Student: The target is the mRNA interferase RelE/StbE from Bacteroidota, and the site is a mostly helical face with a strand alongside.

Its sequence: MKIEFTKKFQKQVVKSADRATKKKLLDIIQQTQQANSLNNIRKLKKLKGYNNTYRIRLGDYRIGIYIQKDTVIFAAFDHRSDIYKYFP

The starting antibody Fv: VH: QVQLVQSGAEVKKPGASVKVSCKAFGYTFTNYLIHWVRQAPGQGLEWVGWILVEAGDTNYAQKFQGRVTMTRDTSISTAYMELSRLRSDDTAVYYCARSLIFLNILDIWGQGTMVTVSS VL: DIQMTQSPSSVSASVGDRVTIACRASESIDDDLNWYQQRPGKAPQLLIYAASTRASGVPSRFSGSGSGTDFTLTINSLQPEDFATYYCQQDGTQSVTFGGGTKLEIK

Structure prediction before any mutation:
Amino acid sequence: MKIEFTKKFQKQVVKSADRATKKKLLDIIQQTQQANSLNNIRKLKKLKGYNNTYRIRLGDYRIGIYIQKDTVIFAAFDHRSDIYKYFP
Amino acid sequence: QVQLVQSGAEVKKPGASVKVSCKAFGYTFTNYLIHWVRQAPGQGLEWVGWILVEAGDTNYAQKFQGRVTMTRDTSISTAYMELSRLRSDDTAVYYCARSLIFLNILDIWGQGTMVTVSS
Amino acid sequence: DIQMTQSPSSVSASVGDRVTIACRASESIDDDLNWYQQRPGKAPQLLIYAASTRASGVPSRFSGSGSGTDFTLTINSLQPEDFATYYCQQDGTQSVTFGGGTKLEIK
Repeated sequence: MKIEFTKKFQKQVVKSADRATKKKLLDIIQQTQQANSLNNIRKLKKLKGYNNTYRIRLGDYRIGIYIQKDTVIFAAFDHRSDIYKYFP
Repeated sequence: QVQLVQSGAEVKKPGASVKVSCKAFGYTFTNYLIHWVRQAPGQGLEWVGWILVEAGDTNYAQKFQGRVTMTRDTSISTAYMELSRLRSDDTAVYYCARSLIFLNILDIWGQGTMVTVSS
Repeated sequence: DIQMTQSPSSVSASVGDRVTIACRASESIDDDLNWYQQRPGKAPQLLIYAASTRASGVPSRFSGSGSGTDFTLTINSLQPEDFATYYCQQDGTQSVTFGGGTKLEIK
């Protein structure tokens, strides 16, 4: 699947992710690029009440994504206690 | 396929400025950092800084703070490094290289741009 | 800033030899170390990332090991194309620091 990163996601990762988390992000991105369908993306959960809106769990962090056709848009990265205050 | 292509060699006098360009091909330019790394003749690699291509945020090595400016034009997939108040010890090959935004693994490098500073 | 010290600064070896290059960080960087090869007159190329993971297309005769402060690049059974300069690079911070390089020359 194709990958895009929003400006907000990029700033959040650069600002707040530790090295161990960044390595796990690399794994998630590589698996997403190799995935043929949504079912192949591990720890994915659809957010109720929103179209094409999902999250991926990463320890105490959450990754907010939109999926449009064959493109996965990484849109937010934050602690689970904070991300849903503004994502989607 | 995936490559970075840099502008041609430059000859400058002390006190001048130089602006080197780095054009990206074959990948989504805004998904990555662009680093600049220089190498003086017969010497090792020296990191100058990076630019977060999408946002334009920069991180410069302390040695270059105040003399270097990194920019980009996302409409033409091109990064730039400008170095001002040149002196003879700025003579080097200047490379651009990309990395992911969250790991500084420099997996694709430009061919290098020779900058010569001489009076 | 994290300082990276490489040793030796140069080494002479023959085709078929086994060569080991060392890199030491001034503080612990876990496994956040990358290795590059630079052939004469060429840009550097990524060999190994995360201390021990070979980049795509890198021959299995190249291996990396270590964690914390002490790291090693090993080249088993040197080939003619392996005569180059090798650099380590720390990846544990938002900045980048390279080692001084190790020049591998033909004996």

Tutor: Numbering runs sequentially along each chain. Every structure and outcome here is computed, with no experimental confirmation.

Student: How should heavy-chain L103T with light-chain G92D rank against the start?

Tutor: Below it in predicted binding. Heavy-chain L103 rests against target L26, and light-chain G92 grazes target R19. The candidate has no reliable pose, so the cause is unclear.

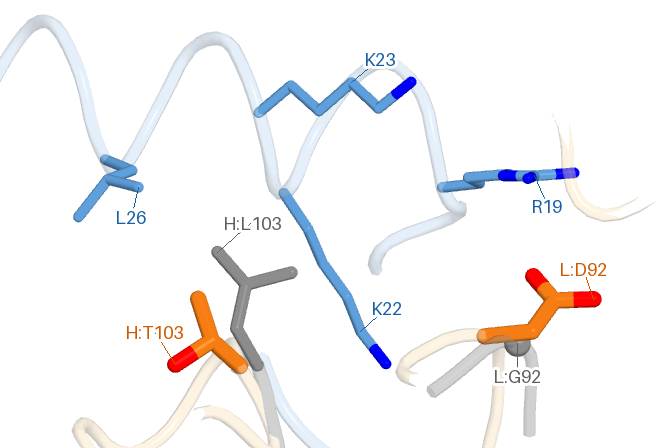
Heavy-chain L103T and light-chain G92D near target R19, K23 and L26, with old side chains gray, new ones orange and target residues blue. Each close-up shows one of several predicted models, with close polar atoms joined by dashes; the text follows the consensus of the predictions, so the two can differ.

Student: Might heavy-chain A55S with F102E be expected to bind more poorly?

Tutor: Yes, far poorer binding is expected. A55 touches target K7 and K11, while F102 nestles among target V13, K22, L25, L26 and I29. The new contacts are uncertain, but a charge probably suits that greasy patch badly.

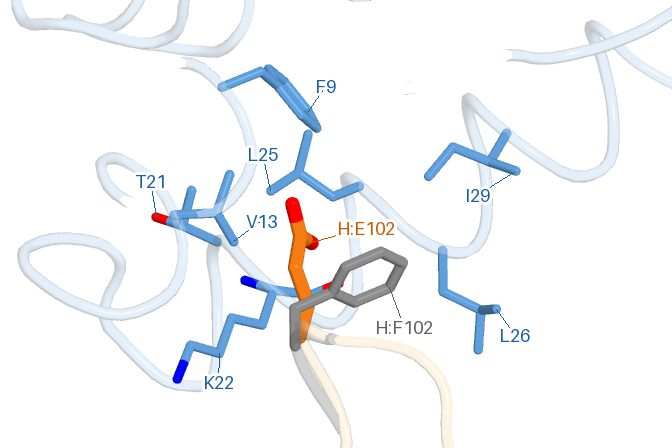
Heavy-chain F102E, overlaid on the earlier pose, among target V13, L25, L26 and I29.

Student: Which is predicted to bind more strongly, light-chain D30S with D32N or the start?

Tutor: The start, by a wide predicted margin. D30 has no steady contact, but D32 forms salt bridges with target R19 and K23. Losing that charge may matter, though the new pose is unresolved.

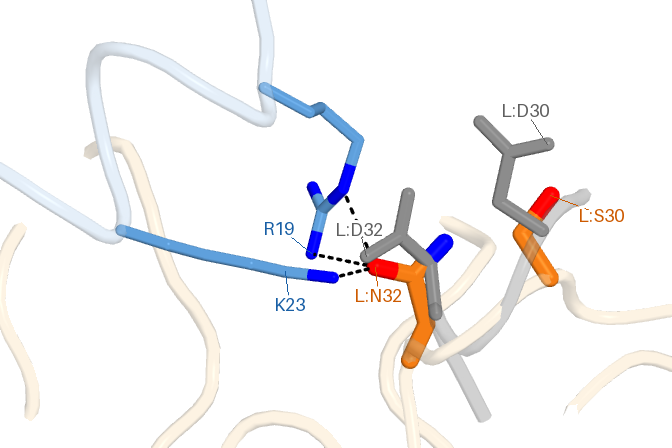
Light-chain D32N and D30S with target R19 and K23.

Student: So if I introduce heavy-chain E54Q and D57Q with light-chain D32E, does predicted binding go down?

Tutor: Yes, it drops sharply. Heavy-chain E54 lies against target K7 and Q10, and D57 brushes target K11. The swaps neutralize acids near lysines and lengthen a salt-bridging side chain. Either could hurt, and no dependable pose separates them.

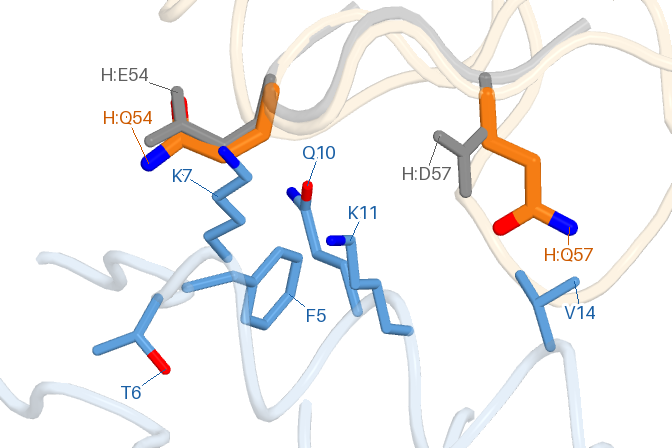
Heavy-chain E54Q and D57Q near target K7, Q10 and K11.

Student: If heavy-chain N31S were made, would binding suffer?

Tutor: Yes, predicted binding suffers. N31 hydrogen-bonds to the backbone of target I3 and F5 and leans on F5. Serine's placement is uncertain, but it may be too short to engage that strand as well.

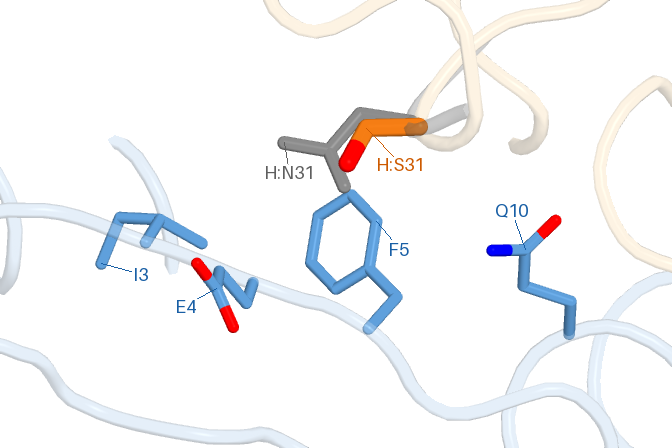
Heavy-chain N31S beside target I3 and F5.

Student: Is it true that heavy-chain T28S, N31G and D57E would leave binding unaffected?

Tutor: No, modelled binding falls steeply. T28 has no stable contact and D57 only skims target K11, so I suspect the loss of N31's side chain, without a trustworthy pose to check.

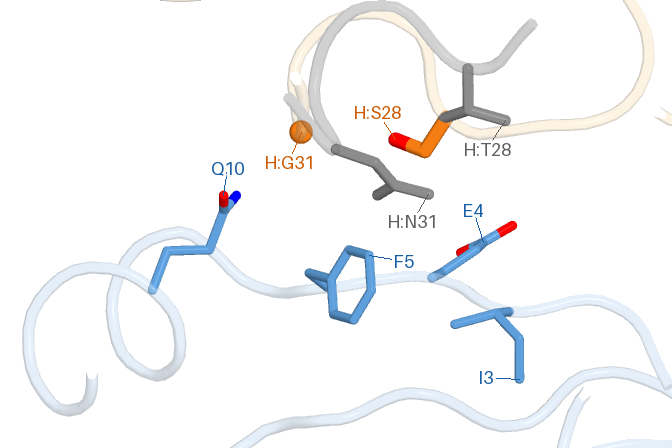
Heavy-chain N31G and T28S with target I3, F5 and Q10.

Student: How should heavy-chain N31G with light-chain Q94E rank?

Tutor: Far below the start in predicted binding. Glycine removes the side chain facing the strand, and glutamate cannot donate a hydrogen bond like Q94's to the backbone of target V14. Both may contribute, but the pose is unsettled.

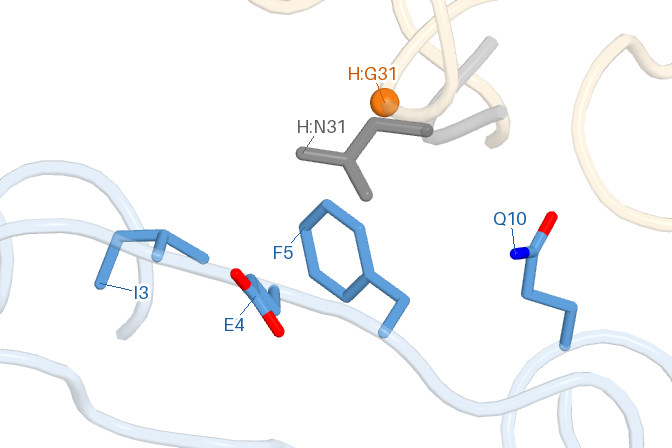
Heavy-chain N31G near target I3, E4 and F5.

Student: Might heavy-chain T30K with light-chain D91W bind more poorly?

Tutor: No, predicted binding is similar, so the start stays. Heavy-chain K30 keeps the hydrogen bond to target Q10, made through the backbone. Light-chain W91 gives up the salt bridge and backbone bond to target R19, merely grazing R19 and K23, while heavy-chain I101 gains contact with target F5. Gains and losses may cancel.

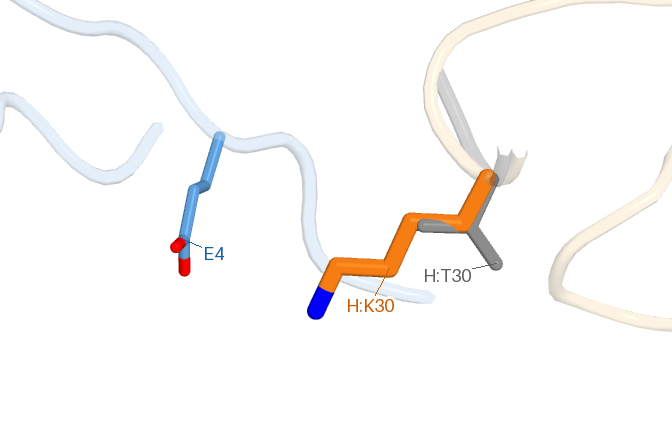
Heavy-chain T30K with target E4.

Student: Which looks stronger, the start or heavy-chain D57N and L103H with light-chain D91T?

Tutor: The start is predicted to bind far more strongly. The original residues meet target K11 (faintly), L26 and R19, respectively. Removing acids beside a basic surface may hurt, but the candidate cannot be placed reliably.

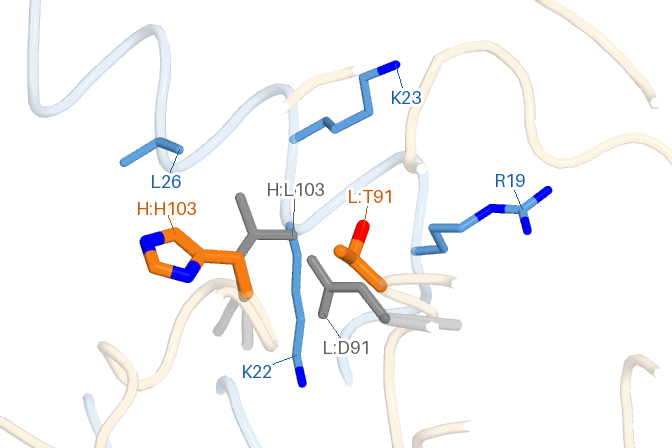
Heavy-chain L103H and light-chain D91T near target R19 and L26.

Student: If I introduce heavy-chain L52Y and light-chain G92Y, does binding go down?

Tutor: Yes, a large drop is predicted. Heavy-chain L52 fits against target Q10 and V14, and light-chain G92 just reaches target R19. Tyrosines might crowd these spots, though their positions are uncertain.

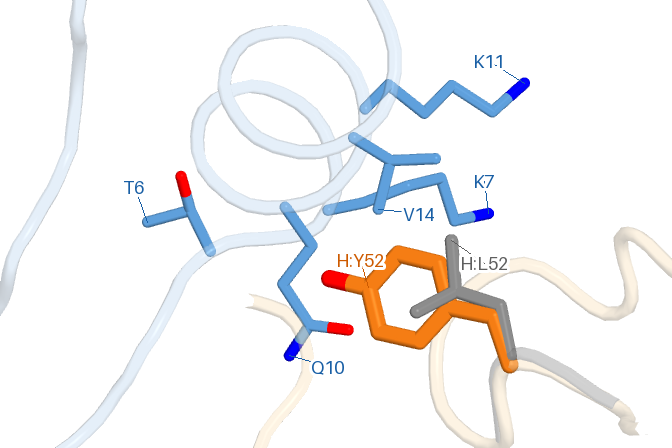
Heavy-chain L52Y, overlaid on the earlier pose, beside target Q10, K11 and V14.

Student: Would binding suffer with heavy-chain E54W and A55D?

Tutor: Yes, it is expected to suffer badly. Both original residues touch target K7, with E54 also against target Q10 and A55 against target K11. No clear pose emerges, but the larger replacements may fit poorly.

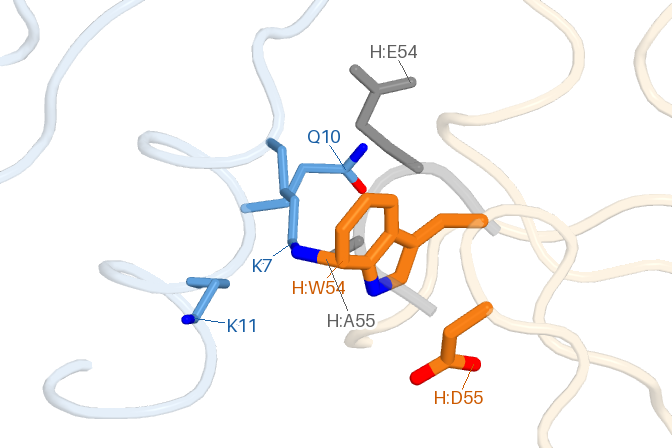
Heavy-chain E54W and A55D with target K7, Q10 and K11.

Student: Would heavy-chain T30I with W50F leave binding unaffected?

Tutor: No, computed binding drops greatly. T30 bonds to target Q10 through the backbone, and W50 only brushes target V14. Those contacts don't explain the loss, and the new ones are unresolved.

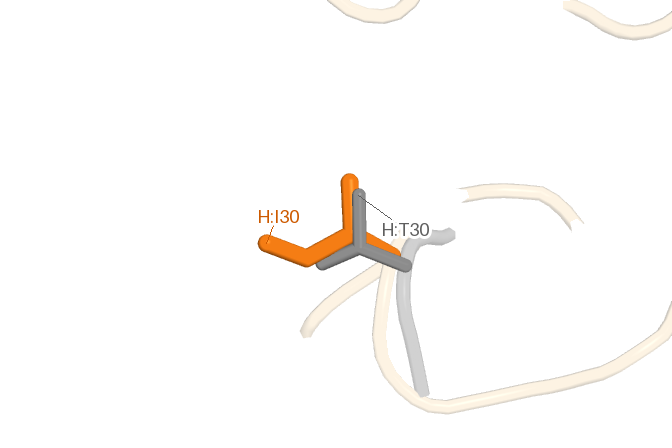
Heavy-chain T30I, with no target residue close enough to draw.

Student: How should heavy-chain N31G alone rank?

Tutor: Far below the start in predicted binding, so this swap could account for the earlier losses that included it. The pose is uncertain, but the order of asparagine, serine, then glycine suggests that contact with the target strand fades as the side chain shrinks.

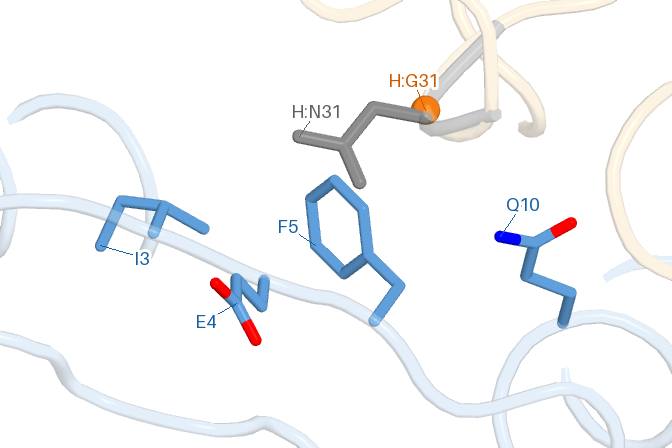
Heavy-chain N31G beside target I3 and F5.

Student: Might light-chain Q94N be expected to bind more poorly?

Tutor: No, it is predicted to bind better and becomes the best design so far. The shorter amide loses the hydrogen bond to target V14 and finds no lasting partner, while heavy-chain F102 loses contact with target K22. The contacts don't explain the gain.

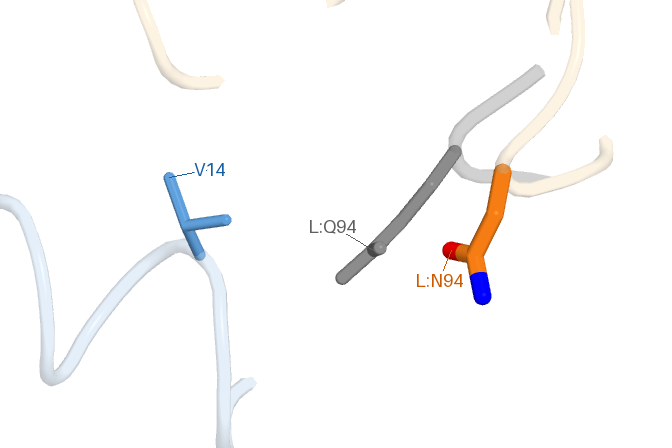
Light-chain Q94N with target V14.

Student: Add heavy-chain I34M with light-chain D31N and S95H. Which binds more strongly, this candidate or the best design so far?

Tutor: The candidate is predicted to be stronger, and all its swaps carry forward. Light-chain position 31 trades a salt bridge with target K23 for a hydrogen bond. The other positions make no steady target contact before or after, and no single swap can be credited.

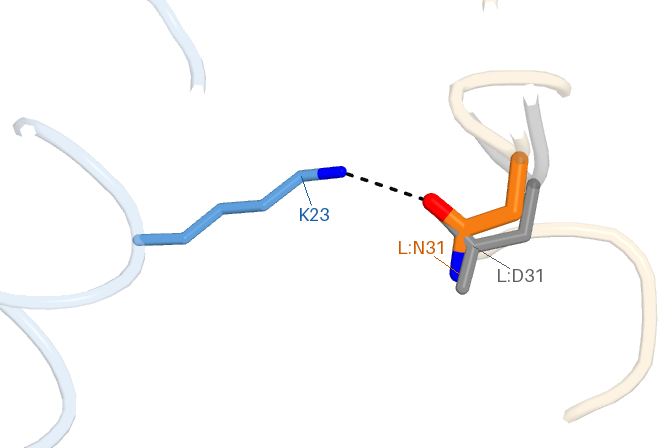
Light-chain D31N with target K23.

Student: If I then introduce heavy-chain L103N and light-chain N31L, does binding go down?

Tutor: No, predicted binding rises greatly, and both swaps stay. Heavy-chain L103 by now only skims target R19, K23 and L26, and asparagine still brushes R19 and L26. Light-chain L31 loses the hydrogen bond to target K23. These changes leave the gain unexplained.

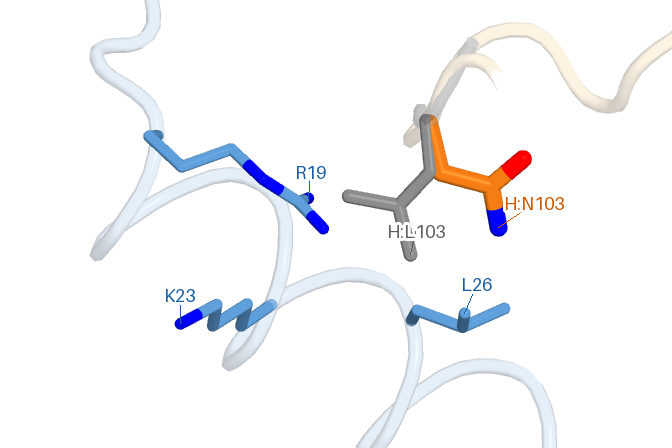
Heavy-chain L103N near target R19, K23 and L26.

Student: If heavy-chain F102V were made on that design, would binding suffer?

Tutor: Yes, a large loss is predicted, so F102 stays. Its ring now contacts target F5, F9, V13, L25, L26 and I29, and its backbone bonds to target R19. Valine reaches only target K22, L25 and L26, probably underfilling the pocket.

Heavy-chain L100 also loses target L26, and light-chain D91 its backbone bond to target R19. New contacts from heavy-chain N31 to target I3 and heavy-chain I101 to target F9 apparently cannot compensate.

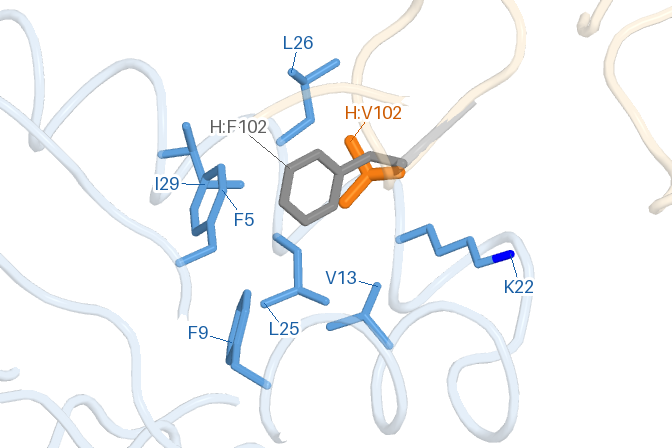
Heavy-chain F102V among target F5, F9, V13, L25, L26 and I29.

Student: Which design is best overall?

Tutor: The one carrying heavy-chain I34M and L103N with light-chain D31L, Q94N and S95H. It is predicted to bind far better than the start, with a confidently modelled interface.

Its sequence: VH: QVQLVQSGAEVKKPGASVKVSCKAFGYTFTNYLMHWVRQAPGQGLEWVGWILVEAGDTNYAQKFQGRVTMTRDTSISTAYMELSRLRSDDTAVYYCARSLIFNNILDIWGQGTMVTVSS VL: DIQMTQSPSSVSASVGDRVTIACRASESIDLDLNWYQQRPGKAPQLLIYAASTRASGVPSRFSGSGSGTDFTLTINSLQPEDFATYYCQQDGTNHVTFGGGTKLEIK

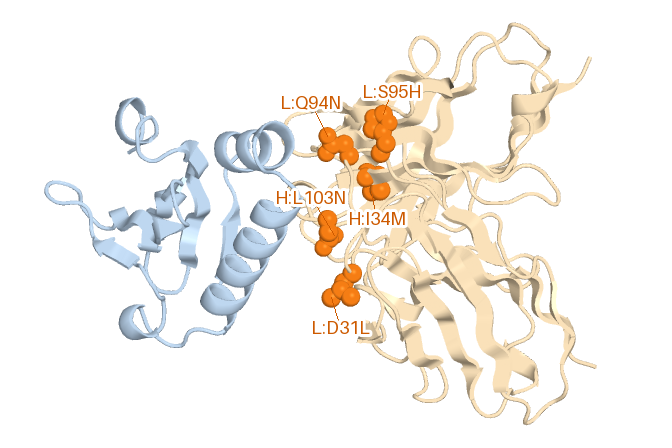
The final complex, with the target pale blue, the binder pale orange and side chains that differ from the start as orange spheres.

Student: What does this target want from a binder?

Tutor: The predictions favor a large hydrophobic ring at heavy-chain 102 for the target's nonpolar pocket, and asparagine at heavy-chain 31 against target F5. Single swaps support both, as well as asparagine over glutamine at light-chain 94.

The rest is less certain, coming from modelled contacts and combined swaps. Heavy-chain W50, L52, E54, A55 and I101 cover the target helix from K7 to V14, and heavy-chain T30 makes a backbone bond to target Q10. Acids meet the basic residues: heavy-chain D57 pairs with target K11, light-chain D32 with target R19 and K23, and light-chain D91, which seems replaceable, with target R19.

The predictions argue against shrinking heavy-chain 31 or 102 and, more tentatively, against putting charge in the pocket, adding bulk at heavy-chain 52 to 55, or altering light-chain D32. They do not require every polar contact, since the best design gives up those at light-chain 31 and 94.